The binder covered a surface formed mostly by β-strands of its target, a YbjN domain-containing protein from Catalimonadaceae. Exposed aromatic rings and valines shared this surface with several lysines, and helices and loops completed the site.

Target sequence: MDLLQFLQNLAEELEGSFSEYDEHTSVIVVPMKDGRFQSVQGKIHSLDDQDTKMITFTSKVCPYYHQMDLVDFMTENKKMIFSKFTVDNTFIKTEASVFLEFVSDHNKNFLKDMIHEVAEMADKWEHKLTGLDVF

Starting binder, a nanobody of 117 residues: QVQLQESGGGLVQAGGSLRLSCKASGITFSGNEMTWYRQAPGKERELVALIAPNGDTFTVDSVKGRFTISRDNVQNTVYLEMNNLKPEDTAVYYCNADNFKDDEDYWGQGTQVTVSS

Residues are numbered sequentially along each chain, not by an antibody scheme. All structures and changes in binding described here were computed, and none was measured.

At the start, the binder's second complementarity-determining region (CDR2) lay against target Val27, Val29 and Phe37, while CDR1 reached target Tyr21 and Ser39. CDR3 set a phenylalanine against target Tyr21 and aspartates against target Lys43 and Lys60. Framework aromatics packed against target Phe91.

Step 1 was Glu33Lys/Asp105Pro, and with it applied, predicted binding was roughly maintained. In CDR1, Lys33 exchanged the glutamate's hydrogen bond to target Ser39 for packing against target Phe37. In CDR3, Pro105 still touched target Phe91 but could not keep the salt bridge to target Lys60. The binder shifted, gaining CDR2 contacts that may have offset lost framework contacts. The starting design was retained.

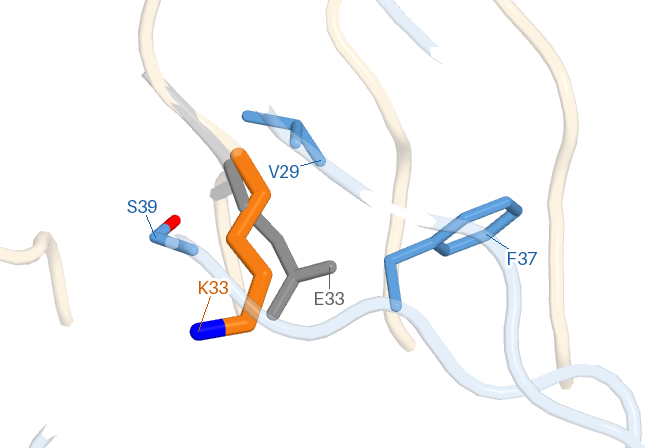
Glu33Lys near target Val29, Phe37 and Ser39, with the old binder laid onto the new pose, the old side chain gray, the new one orange and target residues blue. In every panel, a dashed line is a polar contact in that particular model; the text goes by what most predictions agree on, which may be fewer bonds.

Step 2 introduced Asp98Glu/Phe100Tyr/Asp105Glu, and the result was a large improvement in predicted binding. Both CDR3 acids grew by one methylene group. Residue 98 moved its salt bridge from target Lys60 to Lys93, and Glu105 paired with both lysines. Tyr100 preserved the phenylalanine's contacts, while binder Asn32 gained a hydrogen bond to target Tyr21. Longer reach toward the lysines plausibly helped, although no substitution was tested alone. All three were carried forward.

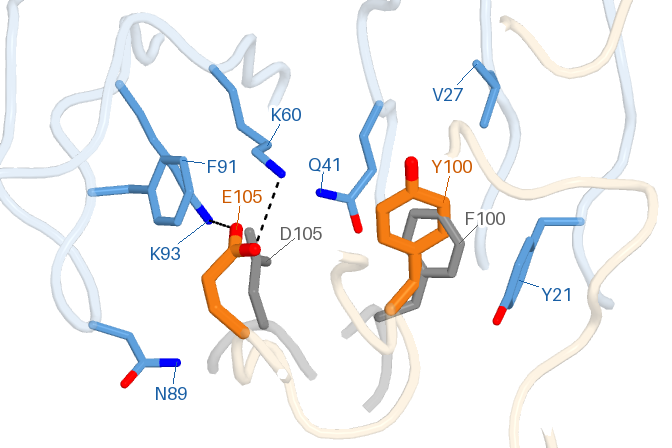
Phe100Tyr and Asp105Glu with target Tyr21, Lys60, Phe91 and Lys93.

After Asp56Lys/Lys101Arg in step 3, predicted binding fell far below that of the best design so far. The binder could no longer be placed reliably, so its new contacts were unknown. Previously, Asp56 had rested against target Phe37, and the backbone of Lys101 had hydrogen-bonded to target Lys43. The charge reversal was the more drastic chemical change, but either substitution could have been responsible, and both were discarded.

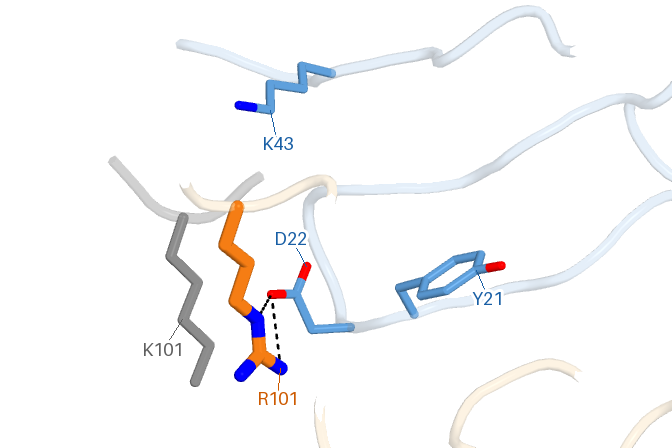
Lys101Arg beside target Tyr21, Asp22 and Lys43.

With Gly31Lys/Glu105Phe applied in step 4, binding was predicted to be enhanced. Where glycine had only grazed the surface, Lys31 in CDR1 lay along target Glu20 and Tyr21 and hydrogen-bonded to the Glu20 backbone. Phe105 gave up the salt bridges but packed against target Lys60, Phe91 and Lys93, while binder Glu33 now paired with Lys60. Lysine has a long hydrocarbon stem, which may explain why this patch accepted a ring as well as an acid. The pair was kept.

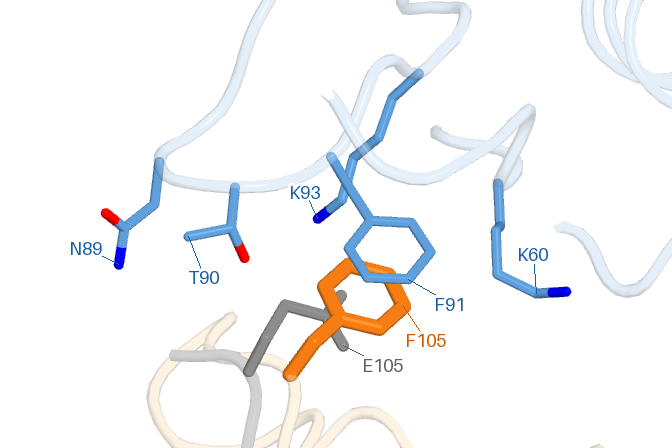
Glu105Phe among target Lys60, Phe91 and Lys93.

Introducing Tyr100Ile/Glu104Ala in step 5 gave a large decline in predicted binding. Ile100 still reached target Tyr21 and Gln41 but lost Val27, and Ala104 could not form the hydrogen bond to target Asn89. Binder Thr28 and Asn32 also lost their hydrogen bonds to Tyr21. A branched side chain may have been a poor replacement for a flat ring, though the missing acid could also have mattered. Neither change was retained.

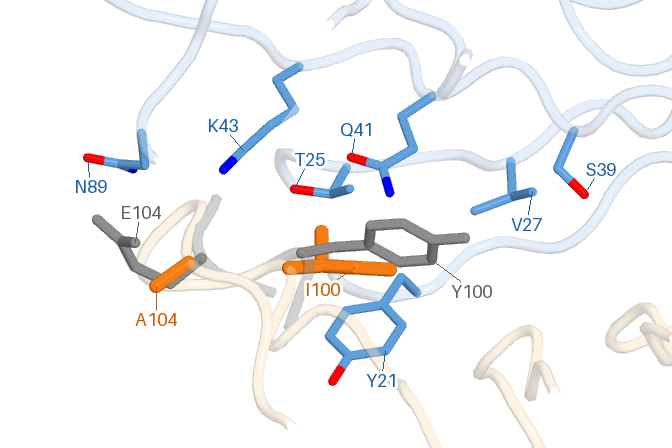
Tyr100Ile and Glu104Ala with target Tyr21, Val27, Gln41 and Asn89.

After Asp56Lys/Lys101Arg was tried on the updated design in step 6, modelled binding was greatly reduced. Binder Asp56 had been touching target Phe37, and Lys101 had by now settled against target Tyr21. Again no dependable pose emerged, suggesting that the rejected pair was unsuitable in either background.

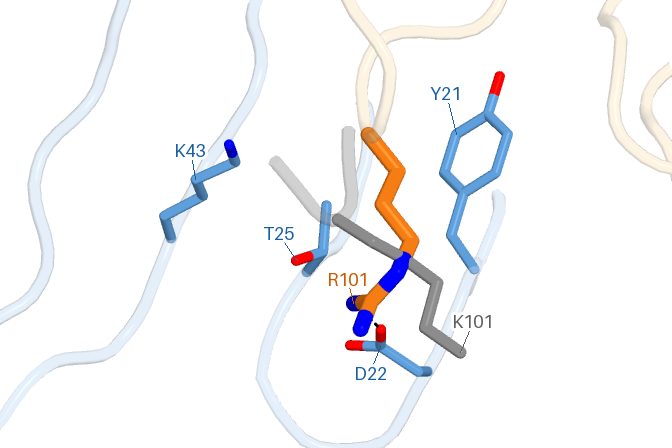
Lys101Arg near target Tyr21, Asp22, Thr25 and Lys43.

With Leu50Phe/Asn54Asp/Asp103Glu applied in step 7, binding was expected to be much weaker. Leu50 had packed against target Phe37, Asn54 had hydrogen-bonded to target Ser17, and Asp103 had formed a salt bridge with target Lys43. Added bulk, charge or length could each have disturbed these contacts, but the variant's placement was too uncertain to tell. It was set aside.

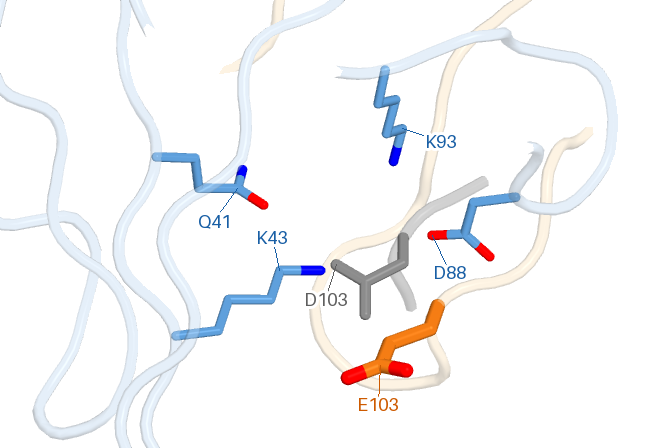
Asp103Glu with target Gln41, Lys43, Asp88 and Lys93.

Step 8 introduced Glu33Gln/Tyr100Phe/Asp103Ala, and what followed was a steep decline in predicted binding. The substitutions removed the acids paired with target Lys60 and Lys43, along with the hydroxyl of binder Tyr100. Lost charge pairing was a reasonable explanation, although there was no trustworthy structure to support it. The best design so far stood.

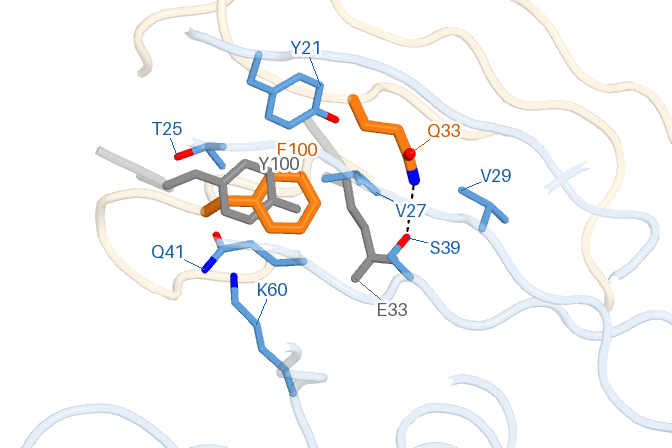
Tyr100Phe and Glu33Gln with target Tyr21, Ser39, Gln41 and Lys60.

After Phe29Val/Pro53Val in step 9, predicted binding was improved. Pro53 in CDR2 had only skimmed the strands, whereas Val53 packed against target Val27, a good match of nonpolar surfaces. Residue 29 in CDR1 made no lasting target contact in either form, so any effect was probably indirect. Binder Thr35 and Asp103 gained hydrogen bonds to target Lys60 and Gln41, respectively, while binder Thr28 and Lys31 lost theirs to target Tyr21 and Glu20. Both substitutions were carried forward.

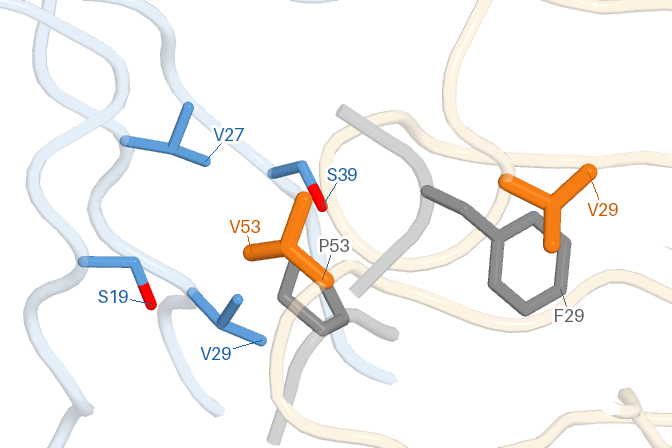
Pro53Val and Phe29Val with target Ser19, Val27, Val29 and Ser39.

With Ala52Phe/Asn99Glu applied in step 10, computed binding was reduced. Phe52 kept the alanine's contacts with target Val29 and Phe37 and added Gln38, and Glu99 gained a hydrogen bond to target Tyr21. However, binder Leu50 and Phe58 came away from Phe37, and binder Asp103 lost its salt bridge. The larger ring may have displaced its neighbours, costing more than it added. The pair was dropped.

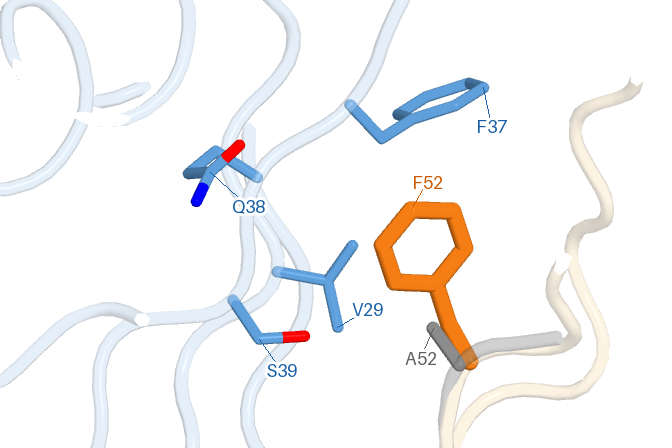
Ala52Phe beside target Val29, Phe37 and Gln38.

Introducing Asn54Tyr/Glu104Leu in step 11 produced a sharp fall in predicted binding. Asn54 and Glu104 had hydrogen-bonded to target Ser17 and Asn89, respectively. More hydrophobic replacements may have suited these polar partners poorly, but no reliable complex was obtained, and neither was kept.

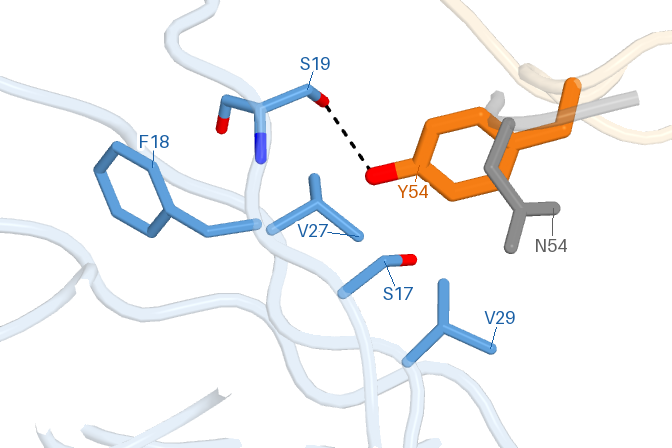
Asn54Tyr near target Ser17, Ser19 and Val29.

After Asp103Phe/Phe105Val in step 12, predicted binding was far weaker. Phe103 lay against target Gln41 and Lys43 but could provide neither the aspartate's hydrogen bond nor its salt bridge. The smaller Val105 held target Phe91 without reaching Lys60 or Lys93, and binder Tyr100 lost its backbone hydrogen bond to Lys43. The variant had apparently sacrificed both polar pairing and packing, and was rejected.

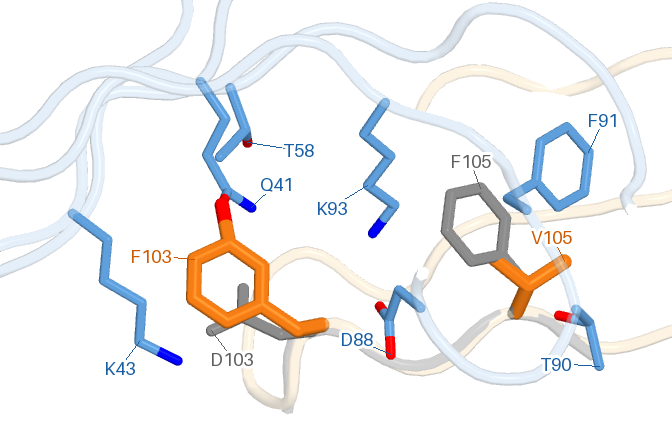
Asp103Phe and Phe105Val with target Gln41, Lys43, Phe91 and Lys93.

With Asn99Arg/Lys101His applied in step 13, modelled binding was greatly reduced. Arg99 found no stable partner where asparagine had brushed target Tyr21. His101 gave up the lysine's packing against that ring and only grazed target Asp22. The binder moved, and its Glu33 and Thr35 lost their bonds to target Lys60, so the damage seemed to extend beyond CDR3. These changes were discarded.

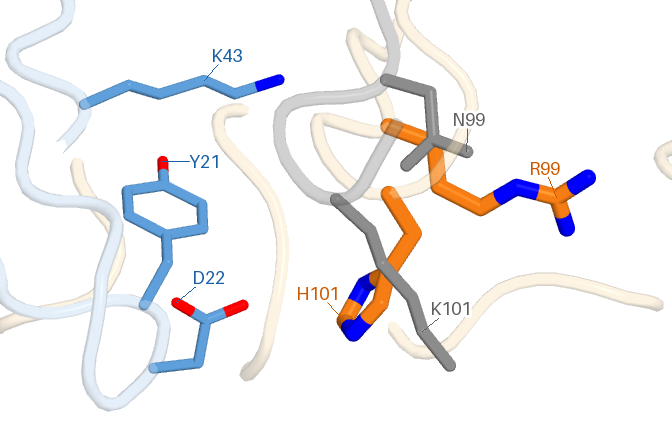
Lys101His and Asn99Arg near target Tyr21, Asp22 and Lys43.

Step 14 introduced Glu98Leu/Tyr100His, which brought a decline in predicted binding. Residue 98 made only marginal contact before and after. His100 stayed against target Tyr21 and Val27 but no longer packed against Gln41, and its backbone hydrogen bond moved from target Lys43 to Gln41. The pose shifted, and binder Glu33 and Thr35 again lost their bonds to target Lys60, a possible cause of the decline. The best design so far was unchanged.

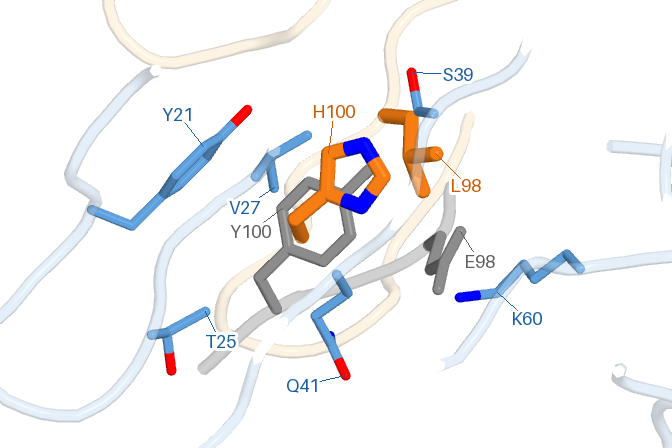
Tyr100His and Glu98Leu with target Tyr21, Val27, Gln41 and Lys60.

After Val53Thr/Tyr100Arg in step 15, expected binding was much reduced. Both original residues had packed against target Val27, and the substitutions offered that nonpolar side chain a hydroxyl and a positive charge. This mismatch was only an inference, because the binder found no convincing position. The pair was not adopted.

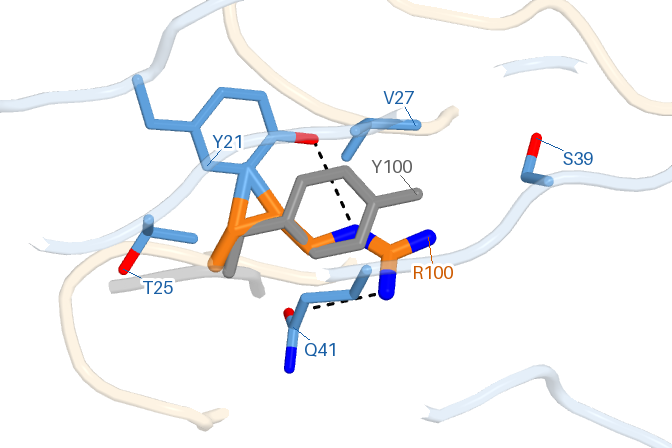
Tyr100Arg among target Tyr21, Thr25, Val27 and Gln41.

With Asn99Ser/Asp103Glu/Glu104Asp applied in step 16, predicted binding was about the same. Ser99 lost only a glancing contact, and Asp104 preserved the hydrogen bond to target Asn89. Glu103 still touched target Lys43, but without the salt bridge or the hydrogen bond to target Gln41. The contacts did not explain why these losses cost so little. The substitutions were not carried forward.

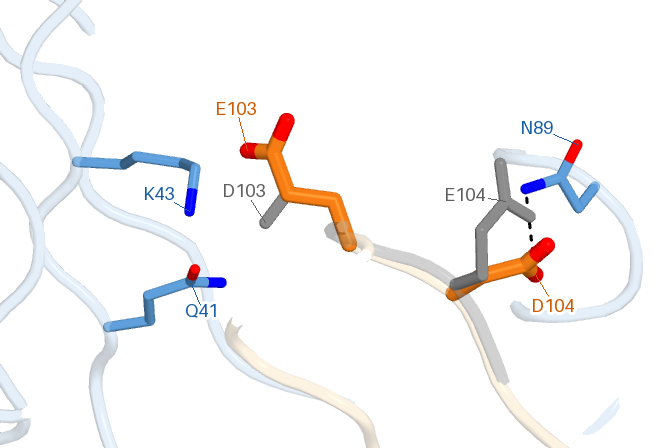
Asp103Glu and Glu104Asp with target Gln41, Lys43 and Asn89.

Introducing Ala52Leu/Tyr100Phe in step 17 gave a large decline in predicted binding. Both new residues kept their predecessors' contacts, but binder Leu50 lost its packing against target Phe37. As in step 10, a larger residue 52 may have crowded CDR2. That single loss hardly explained the size of the decline, and a role for the tyrosine hydroxyl could not be excluded. Neither substitution was kept.

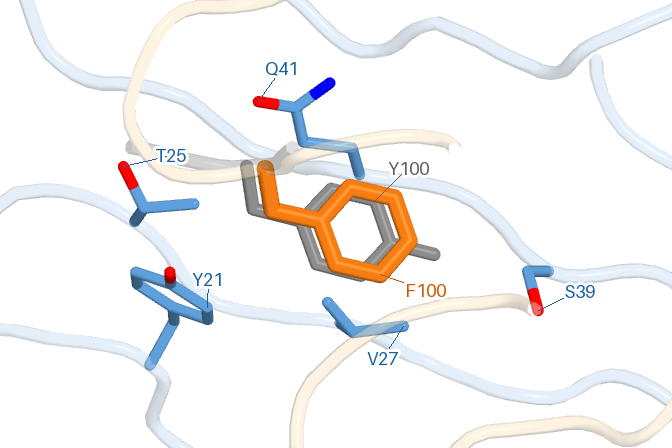
Tyr100Phe among target Tyr21, Val27, Ser39 and Gln41.

The best design overall came from step 9. It carried Phe29Val/Gly31Lys/Pro53Val/Asp98Glu/Phe100Tyr/Asp105Phe, had a confidently modelled interface, and was predicted to bind far better than the starting nanobody.

Final sequence: QVQLQESGGGLVQAGGSLRLSCKASGITVSKNEMTWYRQAPGKERELVALIAVNGDTFTVDSVKGRFTISRDNVQNTVYLEMNNLKPEDTAVYYCNAENYKDDEFYWGQGTQVTVSS

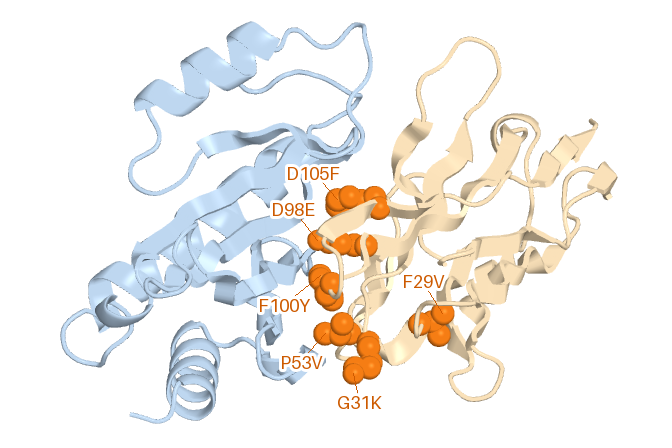
The whole final complex, with the target pale blue, the binder pale orange and side chains that differ from the start as orange spheres.

Taken together, the predictions favored a binder that covered three nonpolar patches. Target Tyr21 and Val27 were best met by binder Tyr100, accompanied by lysines at 31 and 101 and a compact hydrophobic residue at 53. Target Val29 and Phe37 suited a small alanine at binder position 52, with Leu50 and Phe58 alongside. Target Phe91 and its neighbouring lysines suited a phenylalanine at binder position 105, supported by framework Tyr37 and Trp107. Around these patches, the predictions favored binder acids at 33 and 103 facing target Lys60 and Lys43, and hydrogen-bonding side chains at 54 and 104 for target Ser17 and Asn89.

Variants that enlarged binder residue 52, replaced Tyr100, removed the acids at 103 or 104, or combined Asp56Lys with Lys101Arg were all predicted to bind worse. Because substitutions always came in groups, these were patterns to avoid rather than verdicts on single residues.